Engineer: The target is an SH3 domain-containing protein from Chryseobacterium, possibly just one domain of it, and the binder is a nanobody.

The target sequence is: MKYIYPKESNTNFIIQDSDGFTNLRKEKNSSSQILQKINTGEQVEVLDQNGDWWLVVSKEGKKGYVHKSRIKSE

The starting nanobody is: QVQLQESGGGLVEAGGSLRLSCLGSGLTSSLVWMGWFRQAPGKEREFVASIFVNLGLINYADSVKGRFTISRDNAKNTVYLQMSSLKPEDTAVYYCAGLGINTPLVWGQGTQVTVSS

In silico complex, binder last:
């Protein structure tokens, strides 16, 4: 079941947003509850890349959605 | 279901060291993130350190960088927190936490660390 395992460990995702941060949201939209702010440059784990809103986990262990335009791979 | 149990807390003099352990049991293969938090009396619980389980990426709070080291035993789903150069302000109950893809954050019961001056 390859899609529930992470990719090879050489792929990292980081937050990149011109505002200096992006919001981690409860739902797949920009009006839902903000769970935390994630600063530009912080690494996240991406759990699901379906659609425009990706499911991520922050370094503090919060799980939520970030728009893919704010996520860059290294 | 995952259960987490911390151990290794105790009383230590400032400048000393302690190693905390967090043993996971149950469906630990579902975990994607494990970490440590701490809570001093009258304060909010704060992030200390974490590991993204499958990526191996490690993060620390600024207040502990260079003094604490998080590590994980890949075979046992056990996470350690090696604490060195301890200060009285590190006194807190330390909690292990684990997160799965489809589950809420799971907490251990906590272990007390007391740093005397």
């Amino acid at each position: 079941m390859k899609y529930i395992y992470p990719k090879e460990s050489n792929t990292n995702f980081i937050i990149q947003d011109s505002d200096g941060f992006t919001n981690l949201r409860k739902e797949k939209n920009s009006s839902s509850q903000i769970l935390q702010k994630i600063n530009t440059g912080e690494q996240v784990e991406v759990l699901d890349q379906n659609g425009d809103w990706w499911l991520v986990v922050s370094k503090e262990g919060k799980k939520g959605y970030v728009h893919k335009s704010r996520i860059k791979s290294e | 279901q995952v259960q987490l149990q911390e151990s290794g807390g105790g009383l230590v003099e400032a400048g000393g060291s302690l190693r905390l352990s967090c043993l996971g049991s149950g469906l630990t293969s579902s975990l994607v993130w494990m970490g440590w938090f701490r809570q001093a009396p009258g304060k909010e619980r704060e992030f200390v350190a974490s590991i993204f389980v499958n990526l191996g990426l490690i993060n620390y709070a600024d207040s502990v960088k260079g003094r604490f080291t998080i590590s994980r035993d890949n075979a046992k789903n056990t996470v350690y927190l090696q604490m060195s150069s301890l200060k009285p302000e590190d006194t807190a109950v330390y909690y292990c936490a684990g997160l799965g893809i489809n589950t809420p954050l799971v907490w251990g019961q906590g272990t007390q660390v007391t740093v005397s001056s």

Where is the site?

Analyst: It covers strands and adjoining loops, chiefly target Gln43 to Leu47 and Val57 to Lys63. All three CDR loops of the binder reach it, along with framework Phe47. Structures and binding changes alike are computed predictions, not lab measurements. Numbering is sequential along each chain, with no antibody scheme.

Engineer: What happens with binder Ser50 to Asp in CDR2 and Ile101 to Ala in CDR3?

Analyst: A large predicted loss, so the starting design stays. Originally, Ser50 hydrogen-bonds to the backbone of target Lys59, and the backbone of Ile101 bonds to target Lys63. The variant cannot be placed reliably. A charged carboxylate may be a poor replacement for the hydroxyl, but this trial cannot separate the substitutions.

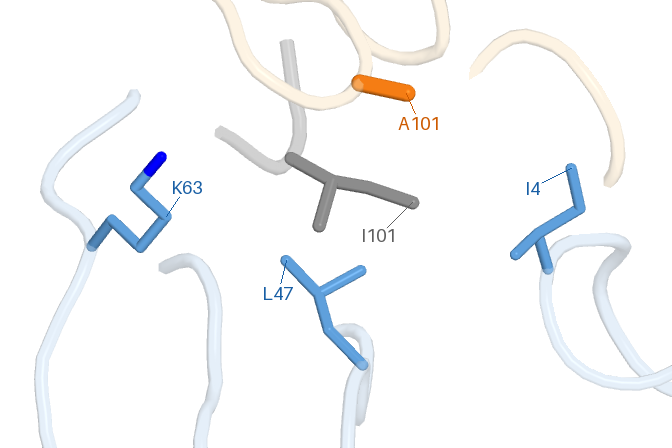
Ile101 to Ala, laid onto the earlier pose near target Ile4, Leu47 and Lys63, with the old side chain gray, the new one orange and target residues blue. The close-ups each come from a single predicted structure, whose polar contacts are dashed; only those that persist from model to model count as bonds in the text.

Engineer: How about Val32 to Trp in CDR1, with Asn54 to His in CDR2?

Analyst: The pair is predicted to be very harmful. Val32 rests against target Leu47, and Trp reaches Glu45 as well, while position 54 only grazes Glu45 either way. Elsewhere, binder Thr103 loses its backbone hydrogen bond to target Lys63. The bulky indole might displace CDR3, though neither substitution is tested alone.

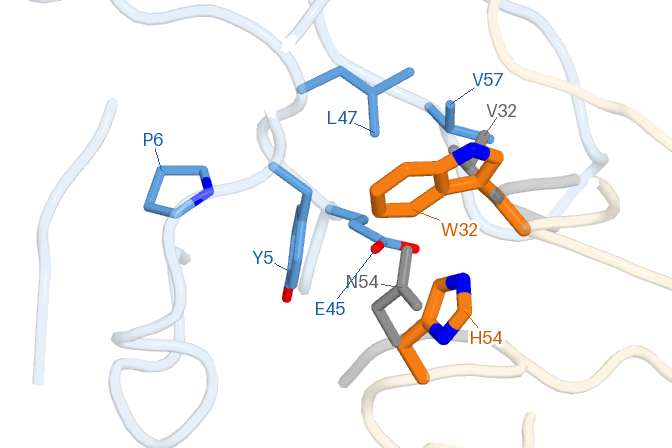
Val32 to Trp and Asn54 to His, with target Tyr5, Pro6, Glu45, Leu47 and Val57.

Engineer: And Phe52 to Glu, in CDR2?

Analyst: Predicted affinity falls sharply. The Phe ring lies across target Val44, Glu45, Val57, Ser58 and Lys59, and with Glu no dependable arrangement emerges. The likely cost is removing a broad nonpolar surface while bringing a negative charge near target Glu45.

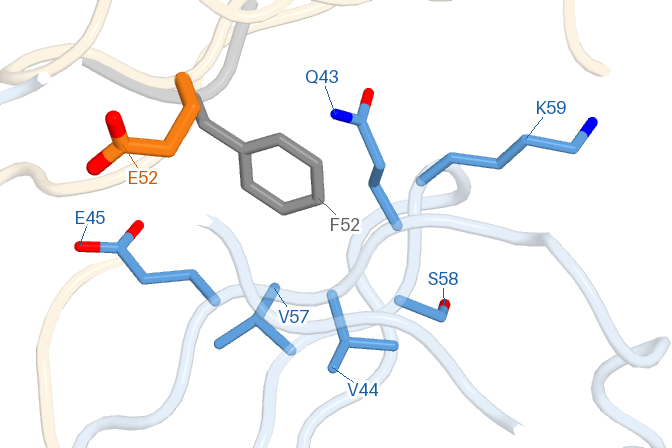
Phe52 to Glu, laid onto the earlier pose, with target Gln43 to Glu45 and Val57 to Lys59.

Engineer: What does Ile101 to Ala do alongside Asn102 to Thr in CDR3?

Analyst: The pair gives a predicted gain and becomes the running best. Ala101 keeps the backbone bond to target Lys63, which needs no long side chain, and position 102 still only brushes that lysine. Binder Leu99 adds contact with target Gly61, so the loop may settle more comfortably, though neither substitution can be credited alone. This also points to Asp50 as the likelier problem in the first trial.

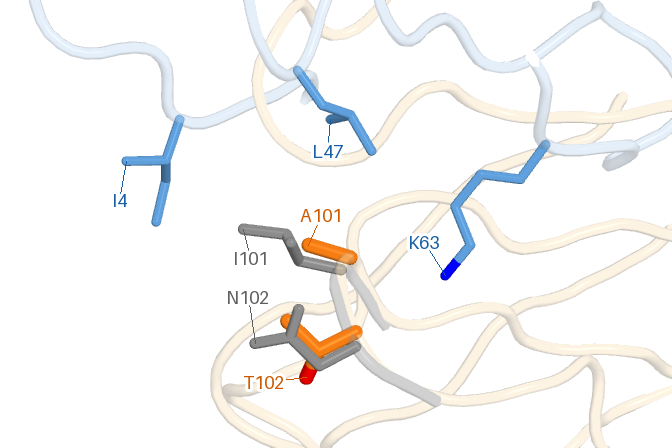
Ile101 to Ala and Asn102 to Thr, with target Ile4, Leu47 and Lys63.

Engineer: What about Val53 to Leu in CDR2?

Analyst: It is predicted to be helpful and is carried forward. Neither side chain makes lasting contact with the target, although binder Ala101 now meets target Leu47. The effect may be indirect, through loop shape; the contacts at position 53 do not explain it.

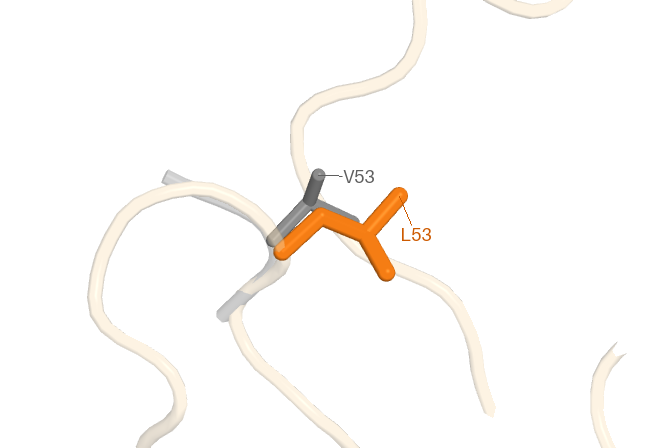
Val53 to Leu, with no target residue near enough to draw.

Engineer: How do Ser50 to Thr and Phe52 to Met fare together?

Analyst: They bring a large predicted loss. In the running best, Ser50 bonds to the backbone of target Lys59, and Phe52 covers target Glu45 and Val57 to Lys59. The variant's placement is too uncertain to read contacts from. Thr keeps a hydroxyl and Met stays nonpolar, so shape probably matters at one or both positions.

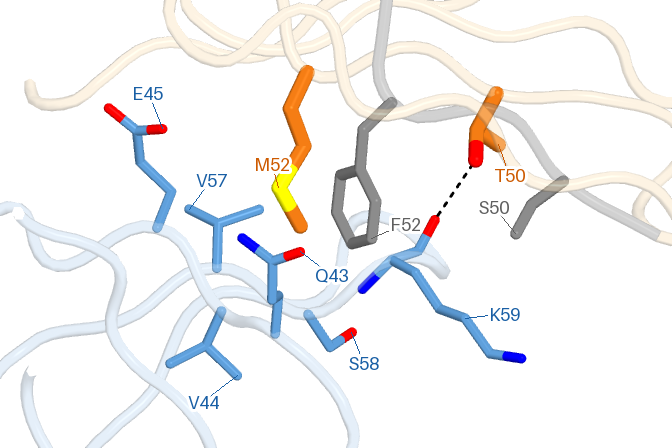
Phe52 to Met and Ser50 to Thr, with target Gln43 to Glu45 and Val57 to Lys59.

Engineer: And Asn54 to Arg?

Analyst: Predicted affinity rises, making this the running best. Asn hardly reaches target Asn10 and Glu45. Arg lies against Glu45, forms a salt bridge with it, and hydrogen-bonds to the backbone of target Thr11. Its length and positive charge seem to suit this acidic spot. Nearby, binder Leu55 trades target Glu45 for Asn12, while binder Val32 and Phe52 pick up target Leu47 and Gln43, respectively.

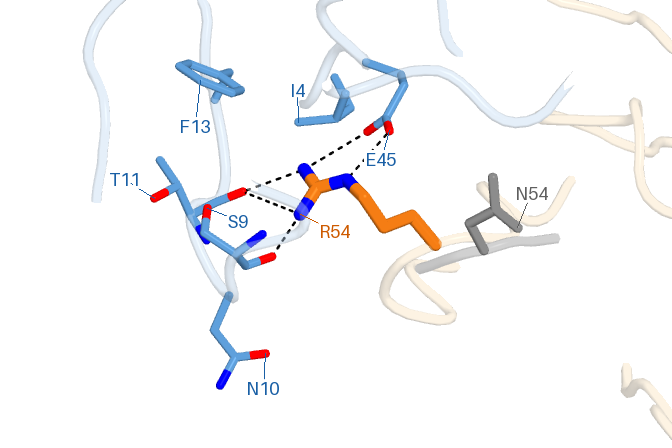
Asn54 to Arg, with target Ile4, Ser9, Asn10, Thr11, Phe13 and Glu45.

Engineer: What comes of Leu57 to Ser in CDR2, with Thr102 to His in CDR3?

Analyst: The pair is predicted to be harmless but no improvement, so the running best stands. Leu57's packing against target Asn12 and Gln43 gives way to a hydrogen bond with Gln43, perhaps an even trade. Position 102 remains at the fringe of target Lys63.

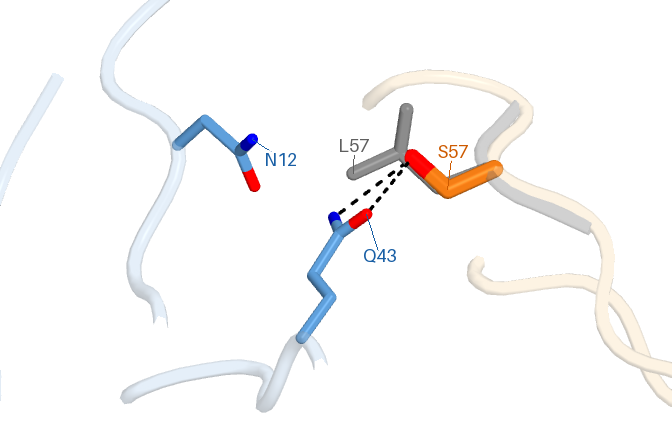
Leu57 to Ser, with target Asn12 and Gln43.

Engineer: How about Leu55 to Tyr in CDR2?

Analyst: Predicted affinity falls steeply. Leu sits against target Asn10 and Asn12, whereas Tyr contacts Ser9. Binder Arg54 loses its bond to target Thr11, and binder Val32 and Phe52 lose target Leu47 and Gln43, respectively. The larger ring apparently fits poorly beside this target loop and unsettles its neighbors.

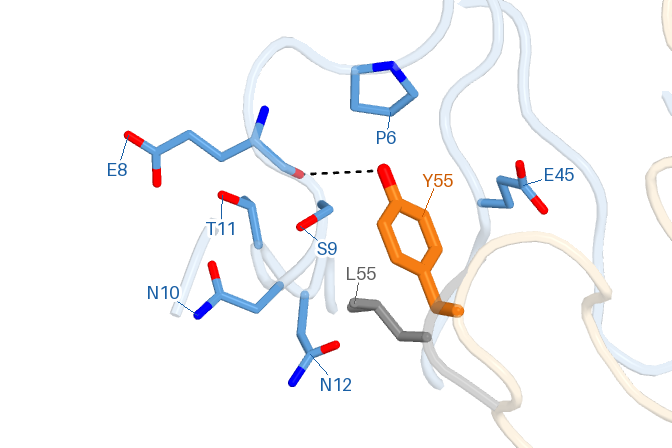
Leu55 to Tyr, with target Pro6, Glu8 to Asn12, and Glu45.

Engineer: What does Trp33 to Tyr do in CDR1?

Analyst: Predicted affinity holds about level, and Trp stays. Both rings contact target Val57, Lys59, Glu60 and Gly61 and hydrogen-bond to the Lys59 backbone. Tyr adds a bond to the Gly61 backbone. Binder Phe37 also meets target Glu60, and binder Ile58 and Asn59 bond to target Gln43. The extra contacts bring no clear benefit, suggesting that either aromatic hydrogen-bond donor serves.

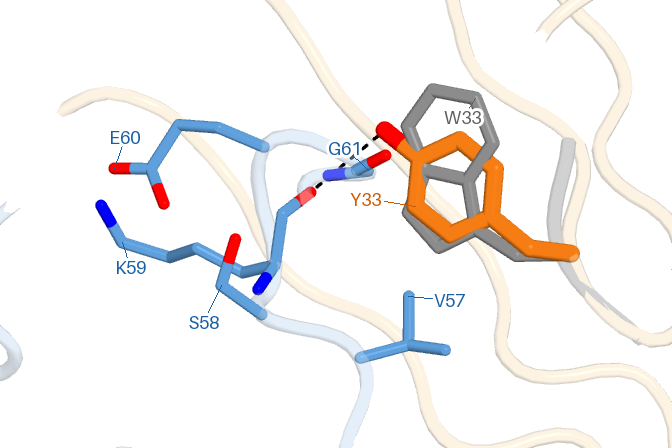
Trp33 to Tyr, with target Val57 to Gly61.

Engineer: And Leu57 to Asn?

Analyst: It is predicted to be neutral and is not kept. Asn still lies against target Gln43 and hydrogen-bonds to both it and Asn12, where Leu only packs. Those amides can also bond with water, which may explain the lack of a net gain.

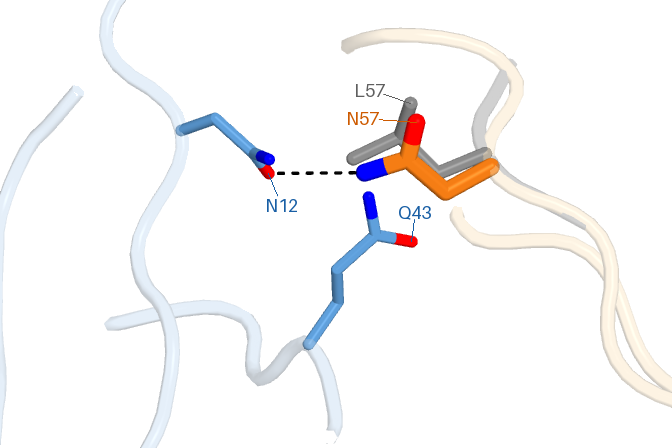
Leu57 to Asn, with target Asn12 and Gln43.

Engineer: What about Ser30 to Phe in CDR1, with Phe52 to Asn?

Analyst: The predicted loss is large. Ser30 has no stable contact, whereas Phe52 spans target Gln43 to Glu45 and Val57 to Lys59. The variant has no trustworthy placement. Losing the ring is the likelier cause, given the other trials at position 52, but Phe30 may contribute.

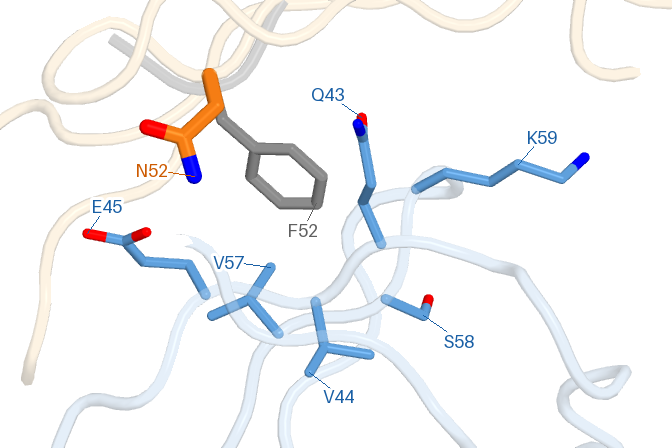
Phe52 to Asn, laid onto the earlier pose, with target Gln43 to Glu45 and Val57 to Lys59.

Engineer: How does Thr103 to Arg fare in CDR3?

Analyst: It is predicted to be harmless, with no gain, so Thr remains. Both residues bond to target Lys63 through their own backbone, which plausibly leaves the side chain free to vary.

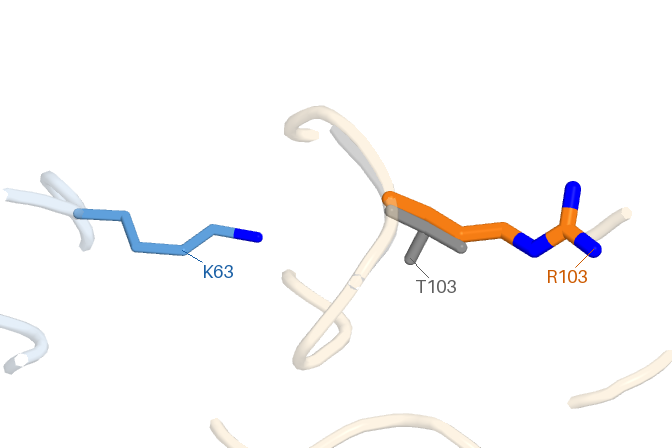
Thr103 to Arg, with target Lys63.

Engineer: And Leu57 to Ala?

Analyst: Predicted affinity hardly moves, and the running best is unchanged. Ala gives up Leu's contact with target Asn12 and only skims Gln43, so that packing appears to contribute little.

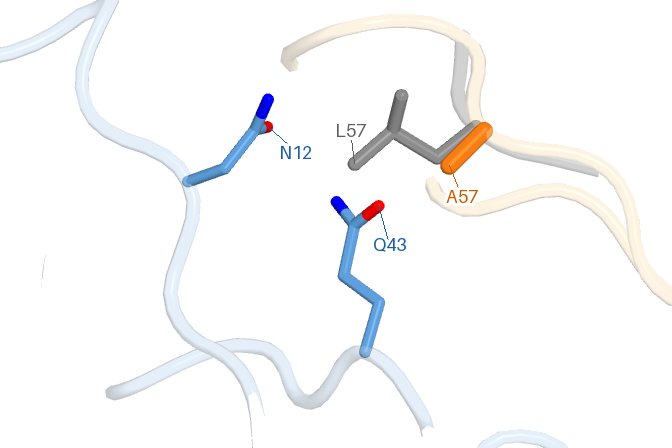
Leu57 to Ala, with target Asn12 and Gln43.

Engineer: What happens with Val32 to Leu and Ser50 to Gln?

Analyst: Together they are predicted to be very harmful. Val32 touches target Leu47 and Ser50 bonds to the target's Lys59 backbone, but the variant cannot be positioned with confidence. Both replacements are larger, so crowding at either spot is plausible.

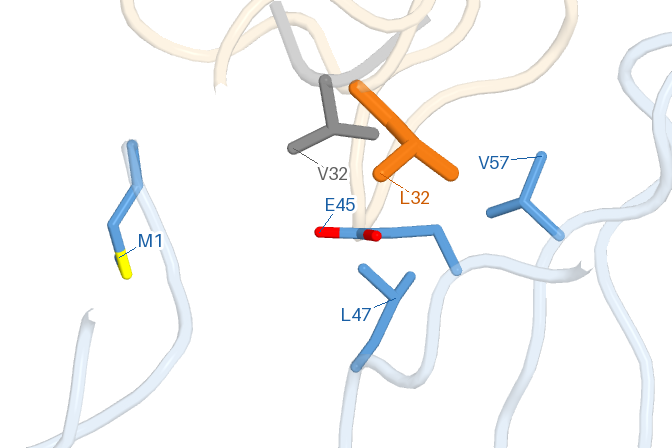
Val32 to Leu, laid onto the earlier pose, with target Met1, Glu45, Leu47 and Val57.

Engineer: How about Leu57 to Phe?

Analyst: There is no clear predicted change, and Leu stays. Phe lies against target Asn12 and Gln43 just as Leu does. With Ser, Asn and Ala also tolerated, this position seems indifferent to size and polarity.

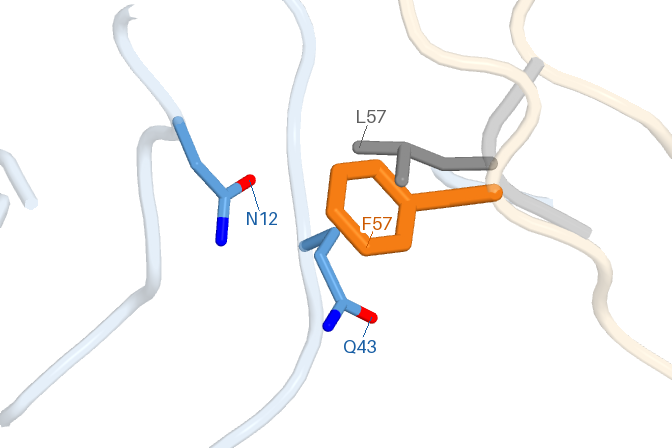
Leu57 to Phe, with target Asn12 and Gln43.

Engineer: Which design comes out best overall?

Analyst: The one carrying Val53 to Leu, Asn54 to Arg, Ile101 to Ala and Asn102 to Thr. It shows a large predicted gain over the start, with a confidently modelled interface.

Its sequence is: QVQLQESGGGLVEAGGSLRLSCLGSGLTSSLVWMGWFRQAPGKEREFVASIFLRLGLINYADSVKGRFTISRDNAKNTVYLQMSSLKPEDTAVYYCAGLGATTPLVWGQGTQVTVSS

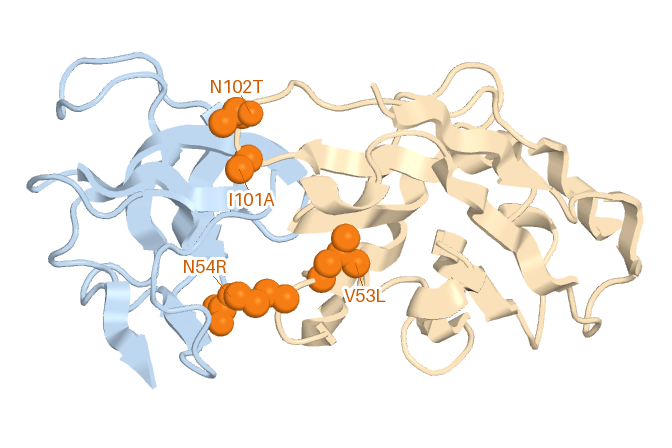
The whole final complex, with the target pale blue, the binder pale orange and side chains that differ from the start as orange spheres.

Engineer: So what does this target want from a binder?

Analyst: The predictions favor an aromatic core: binder Phe52 across the target's strands, and Trp or Tyr at 33 bonding to the backbone of target Lys59, with a small Ser50 bonding there too. They favor a long, positive Arg54 reaching target Glu45 and Thr11, with Leu55 beside it. CDR3 holds target Lys63 through backbone bonds and Leu99 packing, and does better with Ala101 and Thr102 together. Leu53 seems to help indirectly, while positions 57 and 103 tolerate the substitutions tried.

They disfavor replacing Phe52, notably with an acid, and putting Tyr at 55. Larger side chains at 32 and 50 also look risky, although that evidence comes only from paired substitutions.